A loop lysine sat in the middle of this site on a bacterial polymer-forming cytoskeletal protein, with the heavy-chain and light-chain loops of an antibody Fv gathered around it.

Target sequence: MAEFKLDGRMKVKTLKENFKNSFGATLRVYKSITCKGAFADENATLASIRAEGTKGGELVVKGNIKVGNFENKIAELYGIGVQVANADNSALADNDITISAAGK

Starting Fv: VH: QVQLVQSGAEVKKPGASVKVSCKASGYDFTRSVLHWVRQAPGQGLEWMGYIDLSDGEAKYNEKFKGKATMTSDTSASTAYMELSSLRSDDTAVYYCAREKGRRNNGLAYWGQGTTVTVSS VL: DIVMTQSPSTLSASVGDRVTITCKASQSIYNQLAWYQQKPGKAPKLLISDATKLQSGVPSRFSGSGSGTEFTLTISSLQPDDFATYFCQQNNPETSTFGQGTKLEIK

The predicted pose of the binder on its target:
Amino acid sequence: MAEFKLDGRMKVKTLKENFKNSFGATLRVYKSITCKGAFADENATLASIRAEGTKGGELVVKGNIKVGNFENKIAELYGIGVQVANADNSALADNDITISAAGK
Amino acid sequence: QVQLVQSGAEVKKPGASVKVSCKASGYDFTRSVLHWVRQAPGQGLEWMGYIDLSDGEAKYNEKFKGKATMTSDTSASTAYMELSSLRSDDTAVYYCAREKGRRNNGLAYWGQGTTVTVSS
Amino acid sequence: DIVMTQSPSTLSASVGDRVTITCKASQSIYNQLAWYQQKPGKAPKLLISDATKLQSGVPSRFSGSGSGTEFTLTISSLQPDDFATYFCQQNNPETSTFGQGTKLEIK
């Protein structure tokens, strides 16, 4: 089962690349927890864009995590919004499928 | 249950201002975005912008910059939209609305609308 | 700005008919397209999100299709309750735009 680890030192760009390489799905990363407004700066670290009052830290991203649970975990840890889309980034994946399934 | 309750109808003269309120309940107000949408009589829906209630930052449709000001009061779970320098073509129903979640997937919850009439 | 072009502006149809309404985006919006129904004096009602996802409580005769720049709302067999105005909406993360609407009238 594909997986990778993230933490606050990881750049947004690296997070998106690791997500694509591990699962085939596209990860959209926003500065705001609401997933509105600008995408996060790809050259910024997760720590540098972390919302005030959140803990940050490590997360092991496993392919069997449901899309909705993954998106909520990132919001909880970093206070930023993410969305999982399909491989060609043409549609958002359903919250109730796994992130591995979203990439197929 | 999510509810958006708006302030009552307003009648104004040209040149005046109006402030429409939208009180939210049934969800975490500060993790949401609240949109404002207007509809002139017999016309379609116009997106006016949103306020991101997590950081207080507003994004306006360019057409309404300088006309509309969106603010919020987190302690009252209420968003506001102020319209300035009213003209007769600002006559419309003004809606607040929000999405179901964080998926940019449409406006699932709507206020009842606030009719603003601008007449001499 | 993303322009949403909706067609037709007015559609006359009979109970039992299959109707389609189209919406075109001036640039790709992925699947970030919603459809709404609005009846006179009422707020719009969300029918379909994510281009194809039917909302809870919306009859299965409604369906959405498309991605990227072209989208279609289909009502497979019109019922009397379906005569209303329909709007598409794009929800780009930074901005949003409604189509101009389609009034669906009884023939």

All structures and outcomes here were predicted by computation, and none was measured. Numbering runs sequentially along each chain, and each step was compared with the template, meaning the best design up to that point.

Step 1 combined heavy-chain Y50N with light-chain N31D and E94R, and ranked worse. Light-chain Asp31 gained a salt bridge to target Arg28, while Arg94 only grazed target Gly37. Heavy-chain Tyr50 had rested against target Lys36 and hydrogen-bonded to the Gly37 backbone; asparagine did neither, and the salt bridge from heavy-chain Glu99 to Lys36 also disappeared. Those losses probably outweighed the gain.

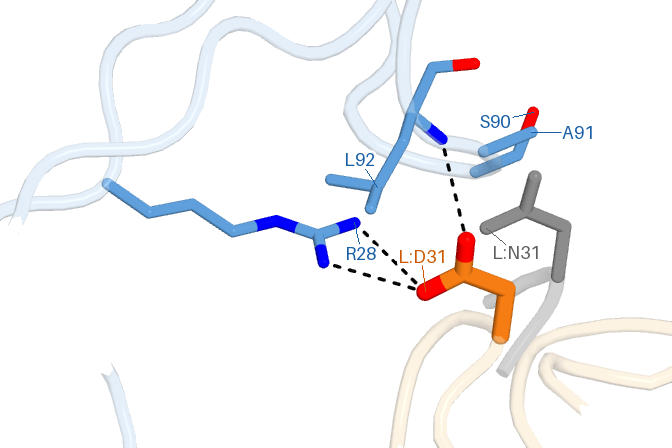
Light-chain N31D near target Arg28, Ser90, Ala91 and Leu92, with the old side chain gray, the new one orange and target residues blue. Each close-up shows one of several predicted models, with close polar atoms joined by dashes; the description keeps to bonds found in a majority of the models.

In step 2, heavy-chain V33T and R102T were together expected to hurt. Thr33 kept valine's contacts with target Thr34 and Lys36. In CDR-H3, Thr102 retained a backbone hydrogen bond to target Gln83 but lost arginine's contact with Ile33 and hydrogen bond to Asn72, suggesting that reach mattered.

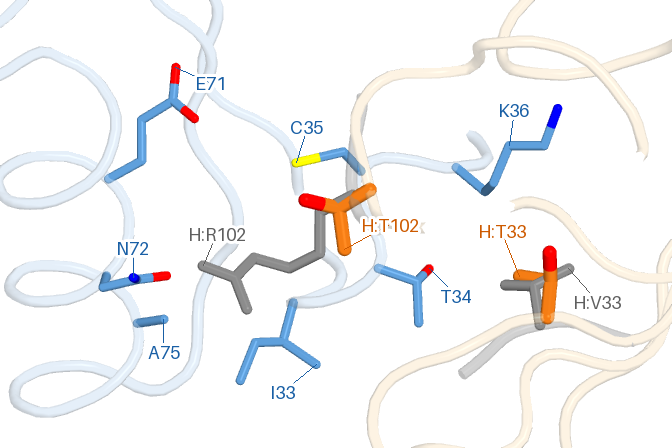
Heavy-chain R102T and V33T beside target Ile33, Thr34, Lys36 and Asn72.

Step 3 made heavy-chain D52S and E99D plus light-chain E94H, and ranked far worse. No reliable pose emerged, so the new contacts were unknown. Heavy-chain Asp52 had hydrogen-bonded to target Ser32 and Thr34, and Glu99 had paired with target Lys36. Shortening both may have removed two anchors at once.

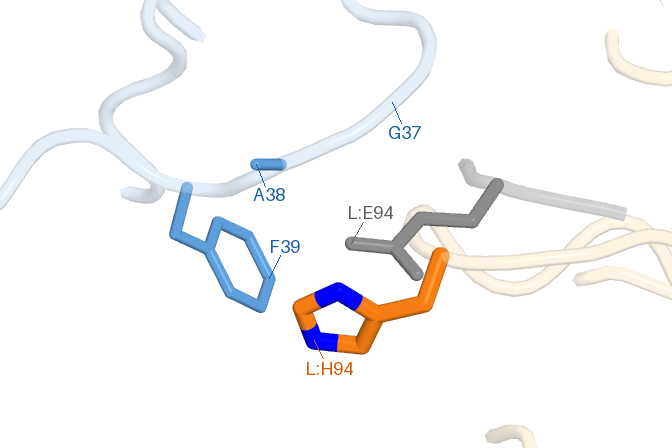
Light-chain E94H with target Gly37, Ala38 and Phe39.

Heavy-chain D55N, alone in step 4, ranked better and became the template. This CDR-H2 aspartate had made no lasting contact, and asparagine merely brushed target Ser32. Removing a charge near heavy-chain Asp52 may have helped, but the contacts did not explain the gain.

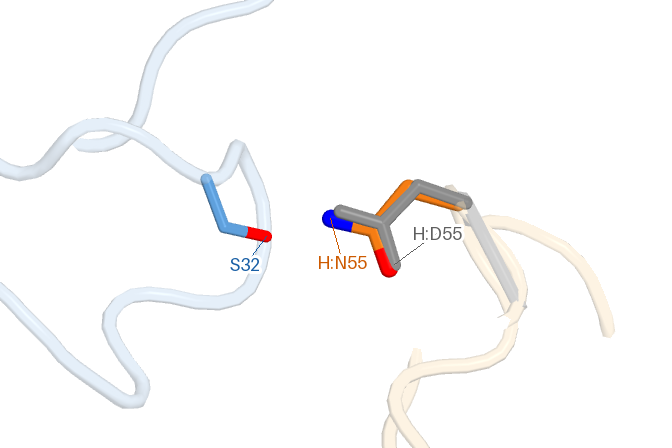
Heavy-chain D55N next to target Ser32.

Step 5 introduced light-chain Y30E and N92T, which were expected to help and were both kept. In CDR-L1, Glu30 preserved tyrosine's contact with target Ser90 and added a salt bridge to Arg28. In CDR-L3, Thr92 made a backbone hydrogen bond to target Lys36, which asparagine had hardly reached. Either change could have supplied the benefit.

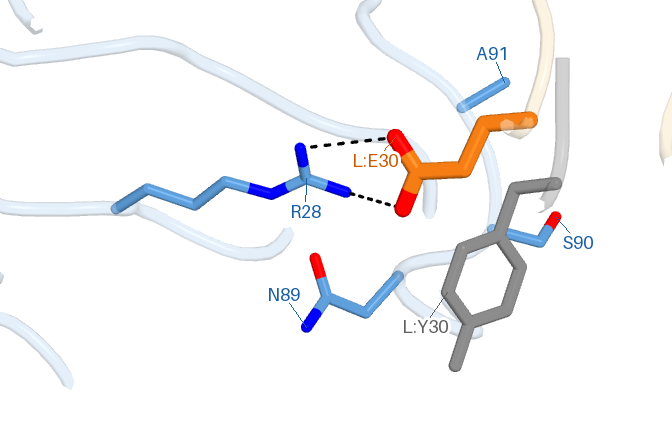
Light-chain Y30E with target Arg28, Asn89, Ser90 and Ala91.

With heavy-chain R31H and D52V, step 6 ranked far worse. His31 lay against target Ile33 as arginine had. Val52 still touched target Thr34, but its hydrocarbon side chain could not accept hydrogen bonds from the Ser32 and Thr34 hydroxyls. The bonds from heavy-chain Ser54 to target Ser32 and from light-chain Thr92 to target Lys36 went too.

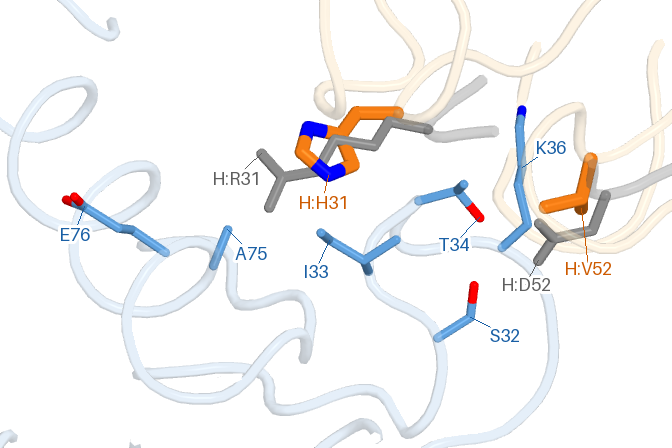
Heavy-chain D52V and R31H around target Ser32, Ile33 and Thr34.

Step 7 tried heavy-chain R31G and D52S with light-chain E94D, a combination expected to hurt. Gly31 and Ser52 only skimmed the target loop around Thr34, and Asp94 lost touch with target Gly37. New contacts elsewhere, including a salt bridge from light-chain Lys53 to target Asp96, apparently could not compensate. Although polar, serine did not reproduce aspartate's hydrogen bonds.

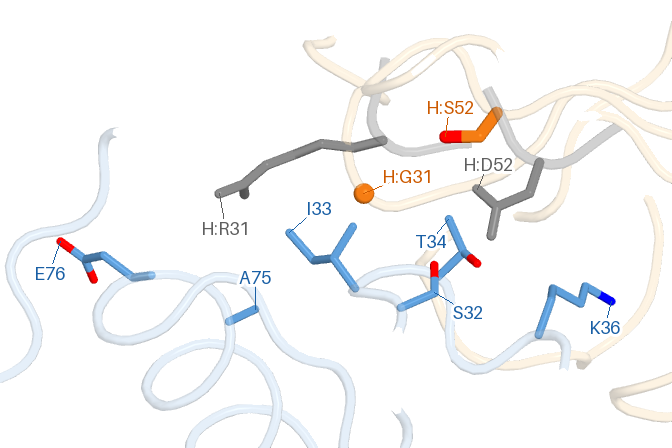
Heavy-chain D52S and R31G around target Ser32, Ile33 and Thr34.

Step 8 tested heavy-chain D52V by itself, and the design ranked far worse. The hydrogen bonds to target Ser32 and Thr34 vanished, as did the neighbouring one from heavy-chain Ser54. This isolated the cost of the substitution and suggested that the carboxylate organized a small network of hydroxyls.

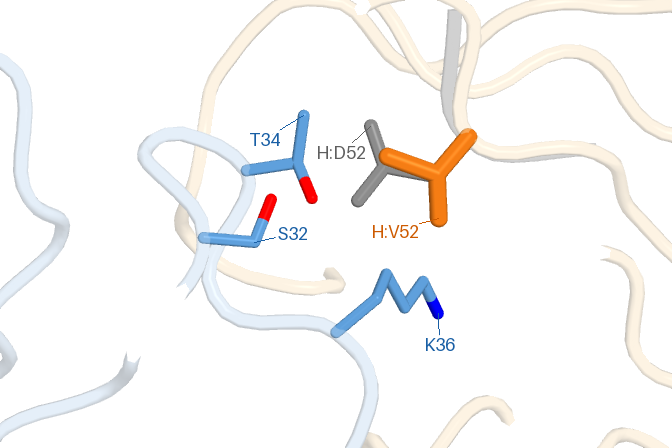
Heavy-chain D52V with target Ser32, Thr34 and Lys36.

Light-chain P93H and E94L followed in step 9, ranked better and entered the template. His93 kept proline's contact with target Tyr30 and its backbone hydrogen bond to Gly37, then added contact with Phe39 and another bond to the Gly37 backbone. Leu94 sat against target Gly37 as glutamate had. Histidine's polar aromatic ring seemed the likelier contributor, though it was not tested alone.

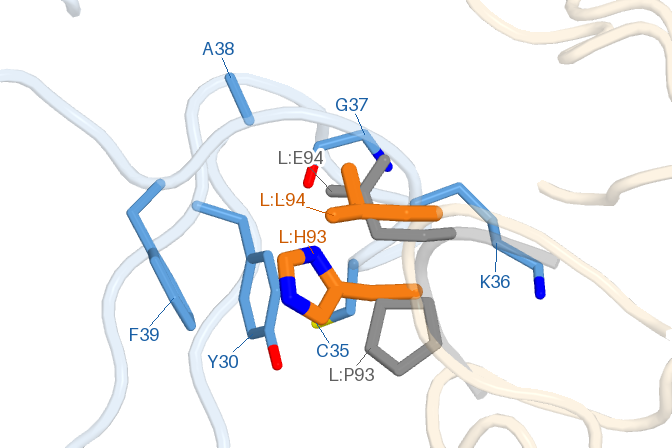
Light-chain P93H and E94L beside target Tyr30, Gly37 and Phe39.

Step 10 paired heavy-chain D52V with light-chain T92D and ranked worse. Asp92 maintained the bond to target Lys36, as a backbone interaction often allows. Val52 again gave up the hydrogen bonds to target Ser32 and Thr34, the probable cause, although light-chain Lys53 gained a salt bridge to target Asp94.

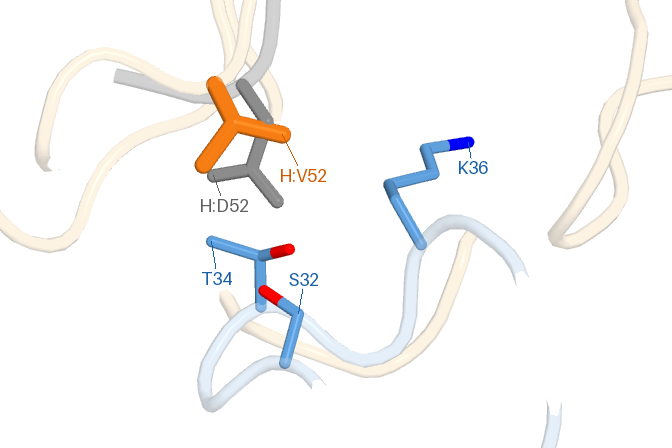
Heavy-chain D52V facing target Ser32, Thr34 and Lys36.

Heavy-chain E99W and light-chain E30T, in step 11, were expected to hurt badly. Trp99 leaned on target Lys36 and Thr30 on target Ser90, but the salt bridges to Lys36 and Arg28 were gone. Heavy-chain Asn104 also lost a hydrogen bond to that lysine. Packing appeared to be a poor replacement for charge pairing, though the two losses could not be separated.

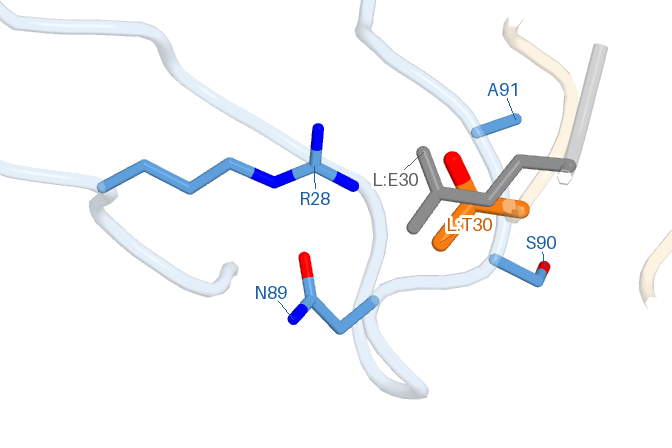
Light-chain E30T with target Arg28, Asn89, Ser90 and Ala91.

Step 12 brought heavy-chain S32T and Y50W together with light-chain Q32L; it ranked better, and all three were carried forward. Trp50 gave up tyrosine's hydrogen bond but covered both target Lys36 and Gly37. Light-chain Leu32 met target Leu92, where glutamine had made no stable contact, while heavy-chain Thr32 stayed as marginal as serine. Added nonpolar contact was a plausible explanation.

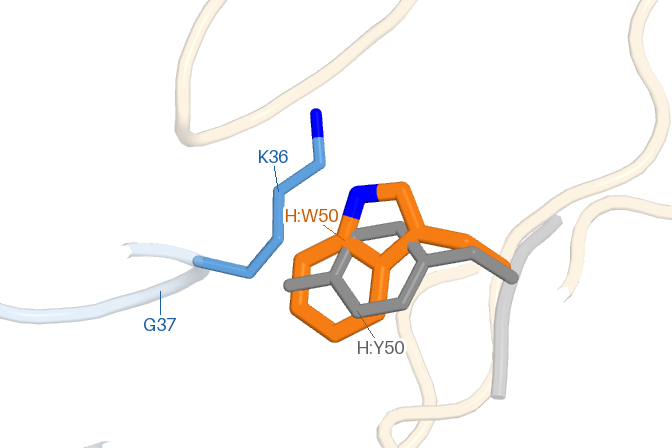
Heavy-chain Y50W beside target Lys36 and Gly37.

After heavy-chain D52N and light-chain T92Y in step 13, the design ranked far worse. The pose shifted: Asn52 only brushed target Ile33, Tyr92 lost the backbone bond to target Lys36, and heavy-chain Trp50 came away from Lys36 and Gly37. The amide may have been a poor stand-in for the carboxylate, the tyrosine may have been too bulky, or both.

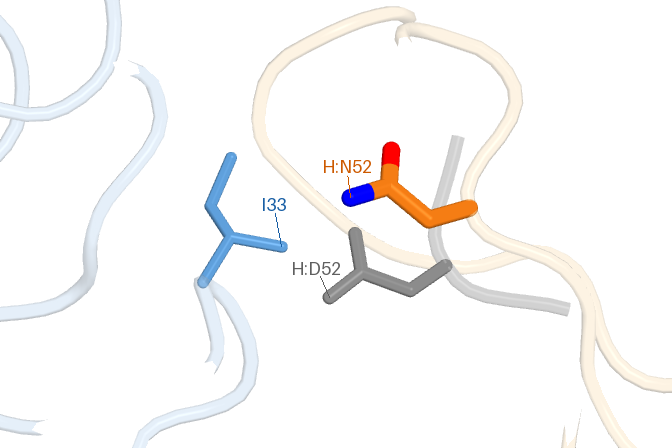
Heavy-chain D52N near target Ile33, with the old binder laid onto the new pose.

Step 14, heavy-chain E57M, left the ranking about the same and was not kept. Neither glutamate nor methionine made a persistent target contact from this CDR-H2 position.

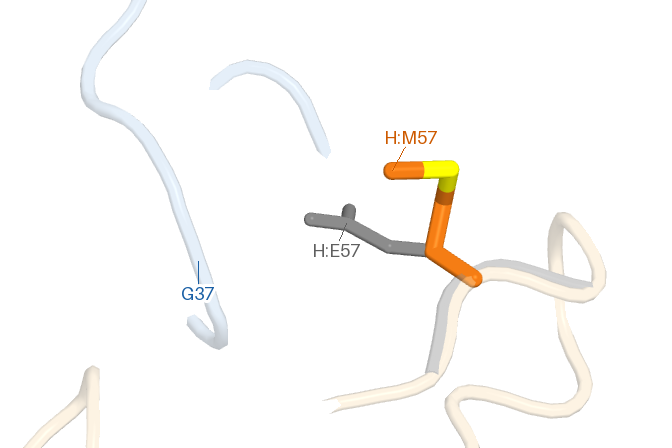
Heavy-chain E57M and target Gly37.

Heavy-chain E57F in step 15 ranked about level with the template, which stayed in place. The aromatic ring found no steady partner either, consistent with a position outside the interface.

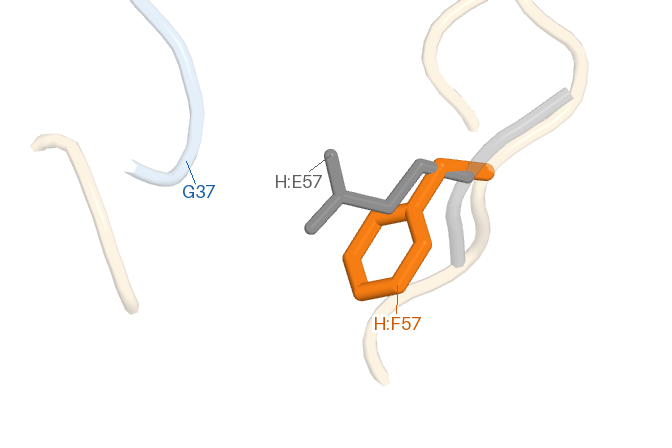
Heavy-chain E57F and target Gly37.

The best design was therefore the one from step 12, carrying heavy-chain S32T, Y50W and D55N and light-chain Y30E, Q32L, N92T, P93H and E94L. It ranked far better than the start, and its interface was predicted with confidence.

Final Fv: VH: QVQLVQSGAEVKKPGASVKVSCKASGYDFTRTVLHWVRQAPGQGLEWMGWIDLSNGEAKYNEKFKGKATMTSDTSASTAYMELSSLRSDDTAVYYCAREKGRRNNGLAYWGQGTTVTVSS VL: DIVMTQSPSTLSASVGDRVTITCKASQSIENLLAWYQQKPGKAPKLLISDATKLQSGVPSRFSGSGSGTEFTLTISSLQPDDFATYFCQQNTHLTSTFGQGTKLEIK

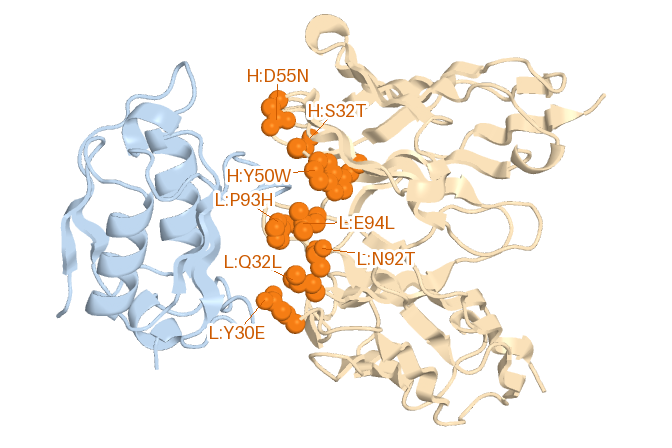
The final complex, with the target pale blue, the binder pale orange and side chains that differ from the start as orange spheres.

Overall, the predictions favored a binder that surrounded target Lys36. Heavy-chain Glu99 supplied the countercharge, heavy-chain Val33 and a large aromatic at position 50 provided packing, and heavy-chain Asn104 and light-chain Asn91 and Thr92 added hydrogen bonds. The best-supported preference was for aspartate at heavy-chain 52, facing target Ser32 and Thr34 with help from heavy-chain Ser54.

Around that core, the favored designs kept long heavy-chain arginines, Arg102 reaching target Ile33 and Asn72, and the never-varied Arg103 pairing with target Glu71. Their light chains offered an acid at 30 for target Arg28, a leucine at 32 for target Leu92 and a histidine at 93 for target Tyr30, Gly37 and Phe39, although each arrived alongside other substitutions. The predictions argued against replacing heavy-chain Asp52 and, less directly, against shrinking heavy-chain 50 or 102, removing the acids that faced target Lys36 and Arg28, or placing a bulky ring at light-chain 92. Hydrophobic side chains at heavy-chain 57 brought no expected benefit.